Biochemist: The target is the universal stress protein from Rhodovibrio: MFDKILVPIDTAHESSYKKALPLAAEEARHHGASLTVMTVIPDVEPVRADRIEPEDEQKRLDAILRDYGPTDMQVETVIERGDSVHKTIRAKAEQLGCDLIVMNSHHPELKDYVLGSNASQVVHHAKCSVFVVR

The starting minibinder is: MSLVEKIHAYFDEMLKLLEKKDPEAMEKVKKLAKEGKLLLGLEIENGRVTFGAWELSDDPNEFDPIPFNLSAEIDDEDIEAVVFFRVPKKN

Structure prediction before any mutation:
Amino acid sequence: MFDKILVPIDTAHESSYKKALPLAAEEARHHGASLTVMTVIPDVEPVRADRIEPEDEQKRLDAILRDYGPTDMQVETVIERGDSVHKTIRAKAEQLGCDLIVMNSHHPELKDYVLGSNASQVVHHAKCSVFVVR
Amino acid sequence: MSLVEKIHAYFDEMLKLLEKKDPEAMEKVKKLAKEGKLLLGLEIENGRVTFGAWELSDDPNEFDPIPFNLSAEIDDEDIEAVVFFRVPKKN
Repeated sequence: MFDKILVPIDTAHESSYKKALPLAAEEARHHGASLTVMTVIPDVEPVRADRIEPEDEQKRLDAILRDYGPTDMQVETVIERGDSVHKTIRAKAEQLGCDLIVMNSHHPELKDYVLGSNASQVVHHAKCSVFVVR
Repeated sequence: MSLVEKIHAYFDEMLKLLEKKDPEAMEKVKKLAKEGKLLLGLEIENGRVTFGAWELSDDPNEFDPIPFNLSAEIDDEDIEAVVFFRVPKKN
């Protein structure tokens, strides 16, 4: 039975959330669990033109939740700046006490045993359950 | 039934079938689950569920499959999904 679910997504890529977010919401509903959606933004110097600001990322998250998020429960959001996506996901799951991570992988293949690099790193090193979806 | 509920039910059904058809493989699955090294997988496509299990190591590029072949026909031909489920060590 799961109590705290984390859904890491990449707001730049719809495939990272179009299936994972509805599935995580159903998991949360099925277990009566809390749901947190997180993004990891690059840890670049403040003066760089390509630096993503948390306020702008929050607007992207809000739009995604409007389109793909549940309407029958509260969804917490976390924006975390980090150099390594998979390490940042794992650290946040531990900090929040999450017992399930629901995430996407671009190329999961059962017969070829393929997971994307971030999903594979999370699967191998997380201390909680990990549910990877295509 | 929601898709999530179906996926959980398919994992349970495939584990029951594994125990019946290959008890030695099921014993390895149970051992890996206790050690927190178990990865399970389902592929659902064209009215068929295929099930796999792997031993995890510290190397994220290494997937050691438990040797078995297990699939089943299902009535819901519209489902298409690939799902992996990492089973952590229980505390």

Structural biologist: Every structure and binding outcome here is computed, not measured.

Biochemist: In the binder's first helix, H8 hydrogen-bonds to target E27. Would H8L hurt binding?

Structural biologist: No, it's predicted to help, so we keep it. Leucine packs against target F2 and F131, while binder S2 picks up a hydrogen bond to E27. That aromatic patch probably favors a nonpolar neighbor.

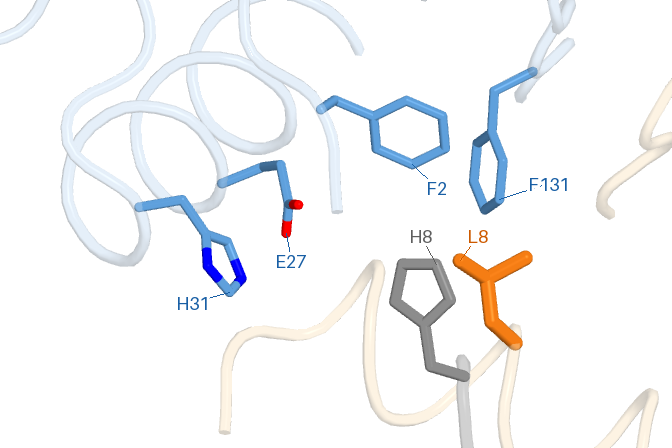
Close-up of H8L with target F2, E27, H31 and F131, showing the old side chain in gray, the new in orange and target residues in blue. The close-ups each come from a single predicted structure, whose polar contacts are dashed; the description keeps to bonds found in a majority of the models.

Biochemist: Besides that bond, S2 touches target E26 and H30, while binder strand residue P65 grazes target Y113. What's the verdict on S2H with P65S?

Structural biologist: Unfavorable, with weaker predicted binding. Histidine keeps the packing but loses the E27 bond, and S65 has no lasting contact. The missing bond may matter, though either substitution could be responsible.

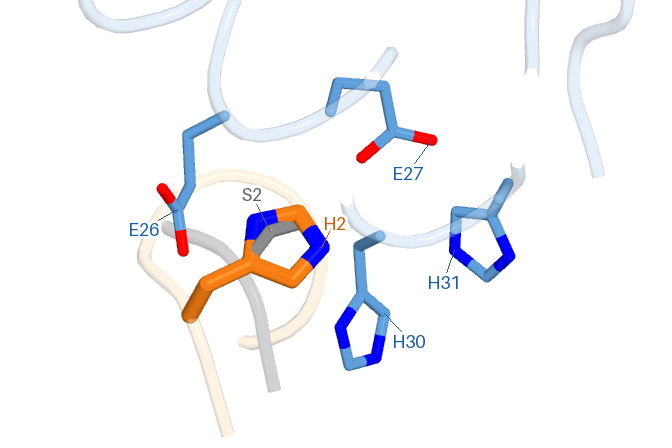
S2H with target E26, E27, H30 and H31.

Biochemist: On the binder's strands, E43 touches target L110, and R86 packs on target V123 and V130 while hydrogen-bonding to the V123 and A126 backbone. How does E43L with R86L compare with the best design so far?

Structural biologist: It's predicted to bind more weakly. Both leucines retain the packing, and the backbone pairing of position 86 with V130 survives. Arginine's side-chain bonds disappear, perhaps without enough compensation, but the two effects can't be separated.

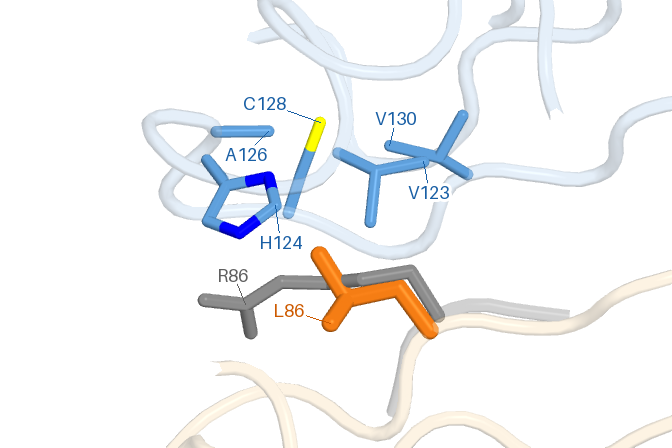
R86L with target V123, H124, A126, C128 and V130.

Biochemist: Would R86Y help or hurt, combined with E62K at a binder loop position that brushes target H124?

Structural biologist: Help, in the model, and both carry forward. Tyrosine also gives up arginine's side-chain bonds, so they appear dispensable, but it packs against target A126 as well as V123 and V130. K62 makes no consistent contact. The ring's fit is a plausible explanation, though the charge reversal could contribute.

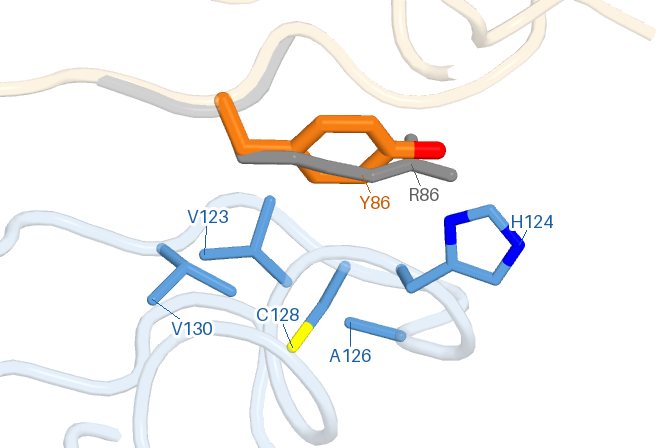
R86Y with target V123, H124, A126, C128 and V130.

Biochemist: Would S2A with Y86W hurt, replacing the binder's E27-bonding serine and that tyrosine?

Structural biologist: Yes, it's predicted to hurt a lot. Alanine can't bond to target E27. Tryptophan restores hydrogen bonds to the target's V123 and A126 backbone but no longer packs on A126. Either the lost serine bond or a poorer ring fit might explain it.

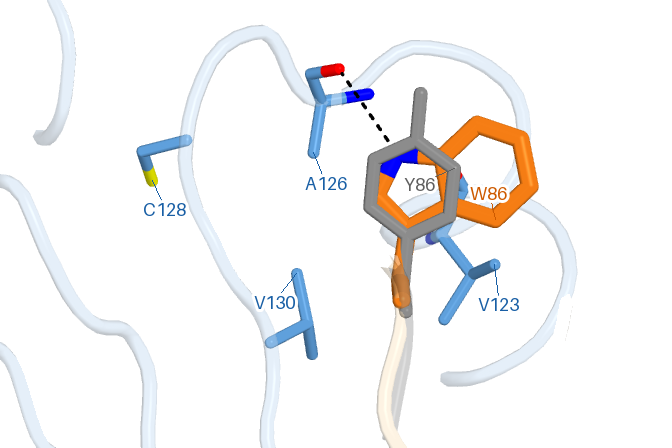
Y86W with target V123, A126, C128 and V130.

Biochemist: W54, on the binder's second strand, rests against target L110 and Y113. What's the verdict on W54T?

Structural biologist: Unfavorable, as modelled binding weakens. Threonine scarcely reaches Y113, and the binder shifts, rearranging its first helix's contacts. The large ring probably helps seat the binder on these hydrophobic residues.

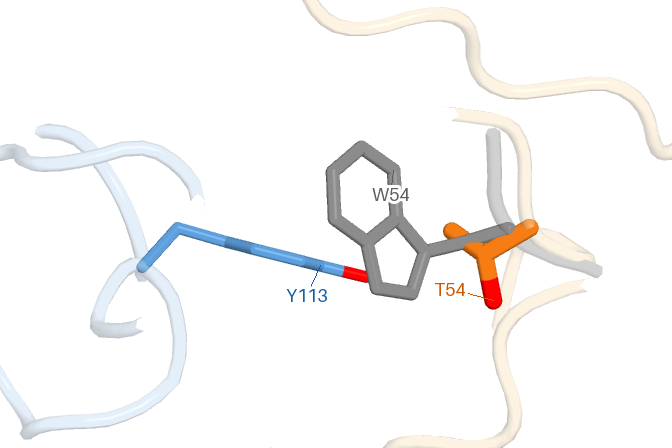
W54T with target Y113, the old binder overlaid on the new pose.

Biochemist: Binder strand residue L56 touches target V123, and F63 on the next strand touches target Y113 and S120. How does L56W with F63M compare?

Structural biologist: It's expected to bind more weakly than the best design so far. Tryptophan lies against target H124 and K127 instead, and methionine only skims H124. The binder moves, and a new salt bridge from its E43 to target R134 doesn't rescue it. Losing the original packing may be the cost.

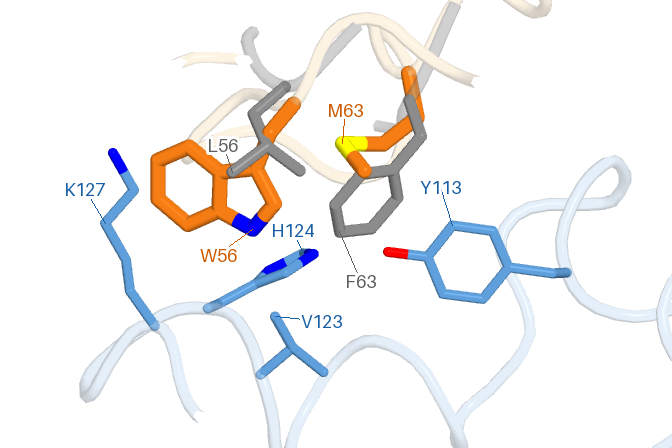
F63M and L56W with target Y113, V123, H124 and K127, the old binder overlaid on the new pose.

Biochemist: L39, on the binder's first strand, contacts target Y113. Would L39F help or hurt?

Structural biologist: Hurt, and badly, by prediction. Phenylalanine keeps Y113 and adds target L115 and V123, so the contacts don't explain the loss. The ring may be too bulky here.

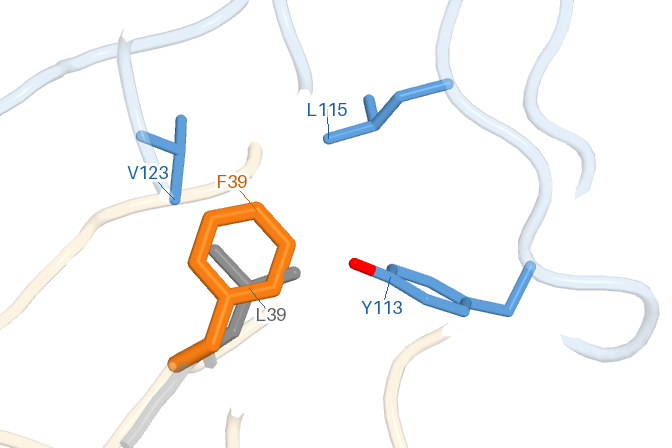
L39F with target Y113, L115 and V123.

Biochemist: Would replacing that same leucine with proline, L39P, hurt?

Structural biologist: Yes, predicted binding falls sharply. Proline loses target Y113 and hardly meets V123. It also lacks the backbone NH used in strand pairing, so it may disturb the binder's sheet.

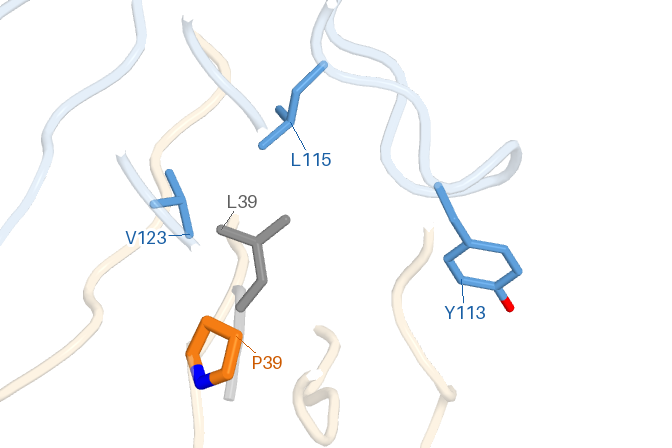
L39P with target Y113, L115 and V123.

Biochemist: What's the verdict on S2T with L56I, where the binder's serine bonds to target E27 and its leucine touches V123?

Structural biologist: Unfavorable, with lower predicted affinity. Threonine preserves the bond, and isoleucine keeps V123 while adding target H124, so the local contacts offer no explanation. Farther away, binder V82 loses its backbone pairing with target R134, which might contribute.

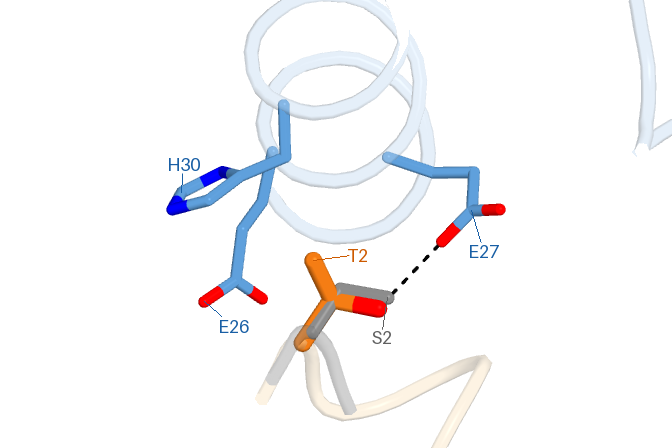
S2T with target E26, E27 and H30.

Biochemist: Binder L8 now sits against target F2. How does L8S compare with the best design so far?

Structural biologist: It's modelled to bind far more weakly. Serine makes no sustained target contact, and binder V4 loses target F131. With leucine beating both histidine and serine, this helix position seems to need hydrophobic bulk.

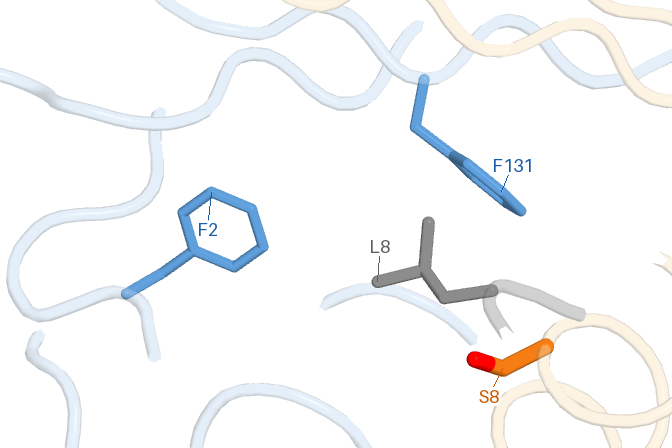
L8S with target F2 and F131.

Biochemist: L42, on the binder's first strand, only grazes target L110. Would L42Y help or hurt?

Structural biologist: Hurt, with a large predicted loss. Tyrosine reaches L110 no better, while the binder shifts and its L3 loses target L23 and E26. The effect is probably indirect, perhaps through the binder's own packing.

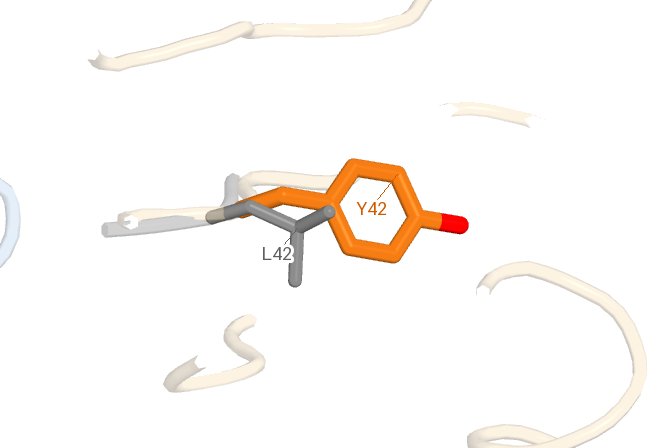
L42Y, with the old binder overlaid on the new pose and no target residue near enough to draw.

Biochemist: Binder loop residue P60 touches target Q121 and H124 and makes a backbone hydrogen bond with S120. Would P60D hurt?

Structural biologist: No, it should help according to the model, and it's kept. Aspartate retains those contacts and adds hydrogen bonds to target H124 and H125. Binder D59 and K62 also gain backbone bonds with H124, although L8 loses target F2. The carboxylate likely suits these histidines, and removing proline may let the loop settle closer.

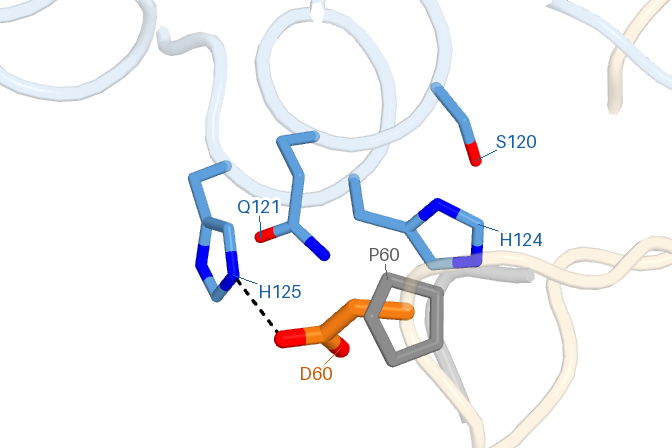
P60D with target S120, Q121, H124 and H125.

Biochemist: What's the verdict on D60H at that loop position, together with V83M, where the binder's last strand touches target F131?

Structural biologist: Strongly unfavorable for predicted binding. Histidine only brushes target H124 and H125, losing aspartate's bonds. The binder shifts, and methionine contacts target L110, Y113 and V132, taking up a backbone pairing with V132. That suggests the strand has slipped, though neither substitution can be blamed alone.

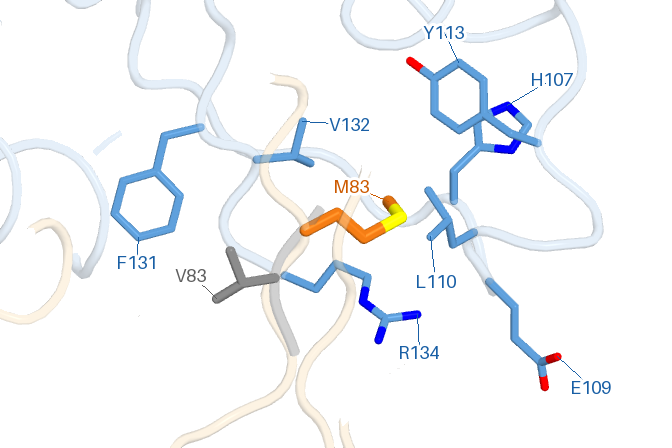
V83M with target H107, E109, L110, Y113, F131, V132 and R134.

Biochemist: Binder L56 now touches both target V123 and H124. How does L56A compare with the best design so far?

Structural biologist: It's predicted to bind more weakly. Alanine loses V123 and barely reaches H124, so it's probably too short. The tryptophan and isoleucine mutants also fell behind, though each carried a second substitution.

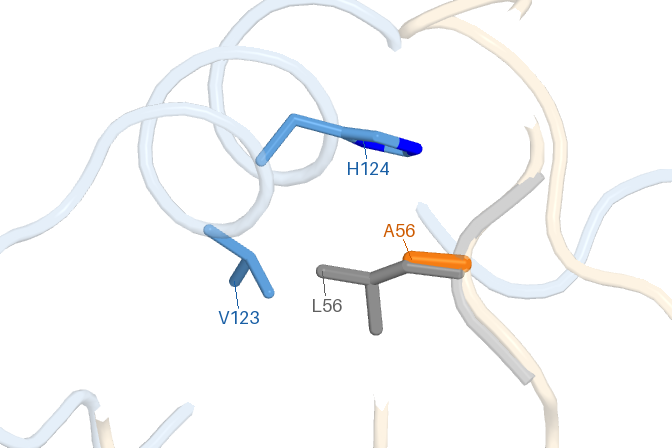
L56A with target V123 and H124.

Biochemist: P88, in the loop after the binder's last strand, lies against target K127, C128 and S129. Would P88Q help or hurt?

Structural biologist: Hurt, substantially, in the prediction. Glutamine keeps K127 and C128 but trades packing on S129 for a backbone hydrogen bond. Proline's rigidity may be what holds this end in place.

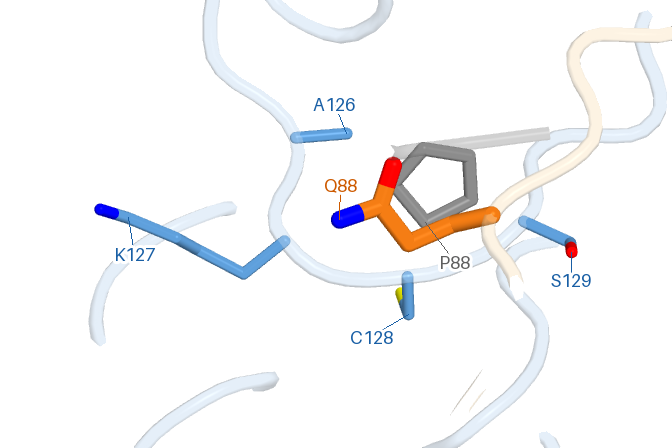
P88Q with target A126, K127, C128 and S129.

Biochemist: Which design is best overall?

Structural biologist: The one carrying H8L, P60D, E62K and R86Y, with a confidently modelled interface and far better predicted binding than the start. Its sequence is: MSLVEKILAYFDEMLKLLEKKDPEAMEKVKKLAKEGKLLLGLEIENGRVTFGAWELSDDDNKFDPIPFNLSAEIDDEDIEAVVFFYVPKKN

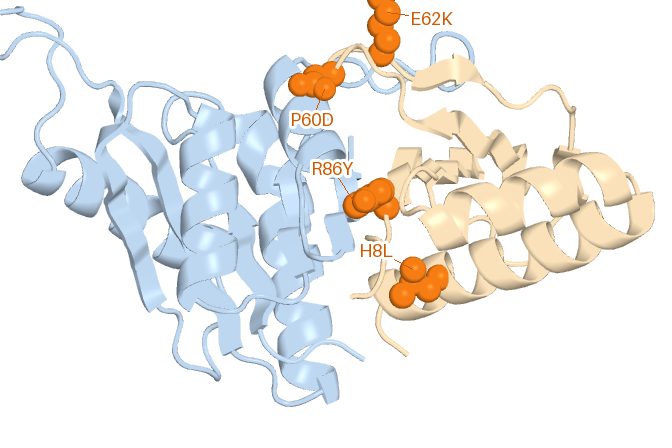
The final complex, with the target pale blue, the binder pale orange and side chains that differ from the start as orange spheres.

Biochemist: So what does this target want from a binder?

Structural biologist: The predictions favor a strand whose backbone pairs with target V130, V132 and R134, as binder Y86, F84 and V82 do. Around it, they favor hydrophobic side chains: binder V4, I7, V83 and F85 against target F131, and L39, L56 and F63 over target L115, V123 and H124. Leucine is preferred at binder position 8, although its direct contact fades in the final model.

At the edges, they favor binder D60 beside target H124 and H125 and a rigid P88. Serine at 2, bonding to target E27, and tyrosine at 86 also fare best, though their alternatives come only in paired substitutions.

They argue against shrinking binder L8, W54 or L56, putting proline at 39, or placing aromatic rings at 39 or 42. Extra contacts alone don't ensure better predicted binding, and every mutant that shifts the binder's pose fares worse.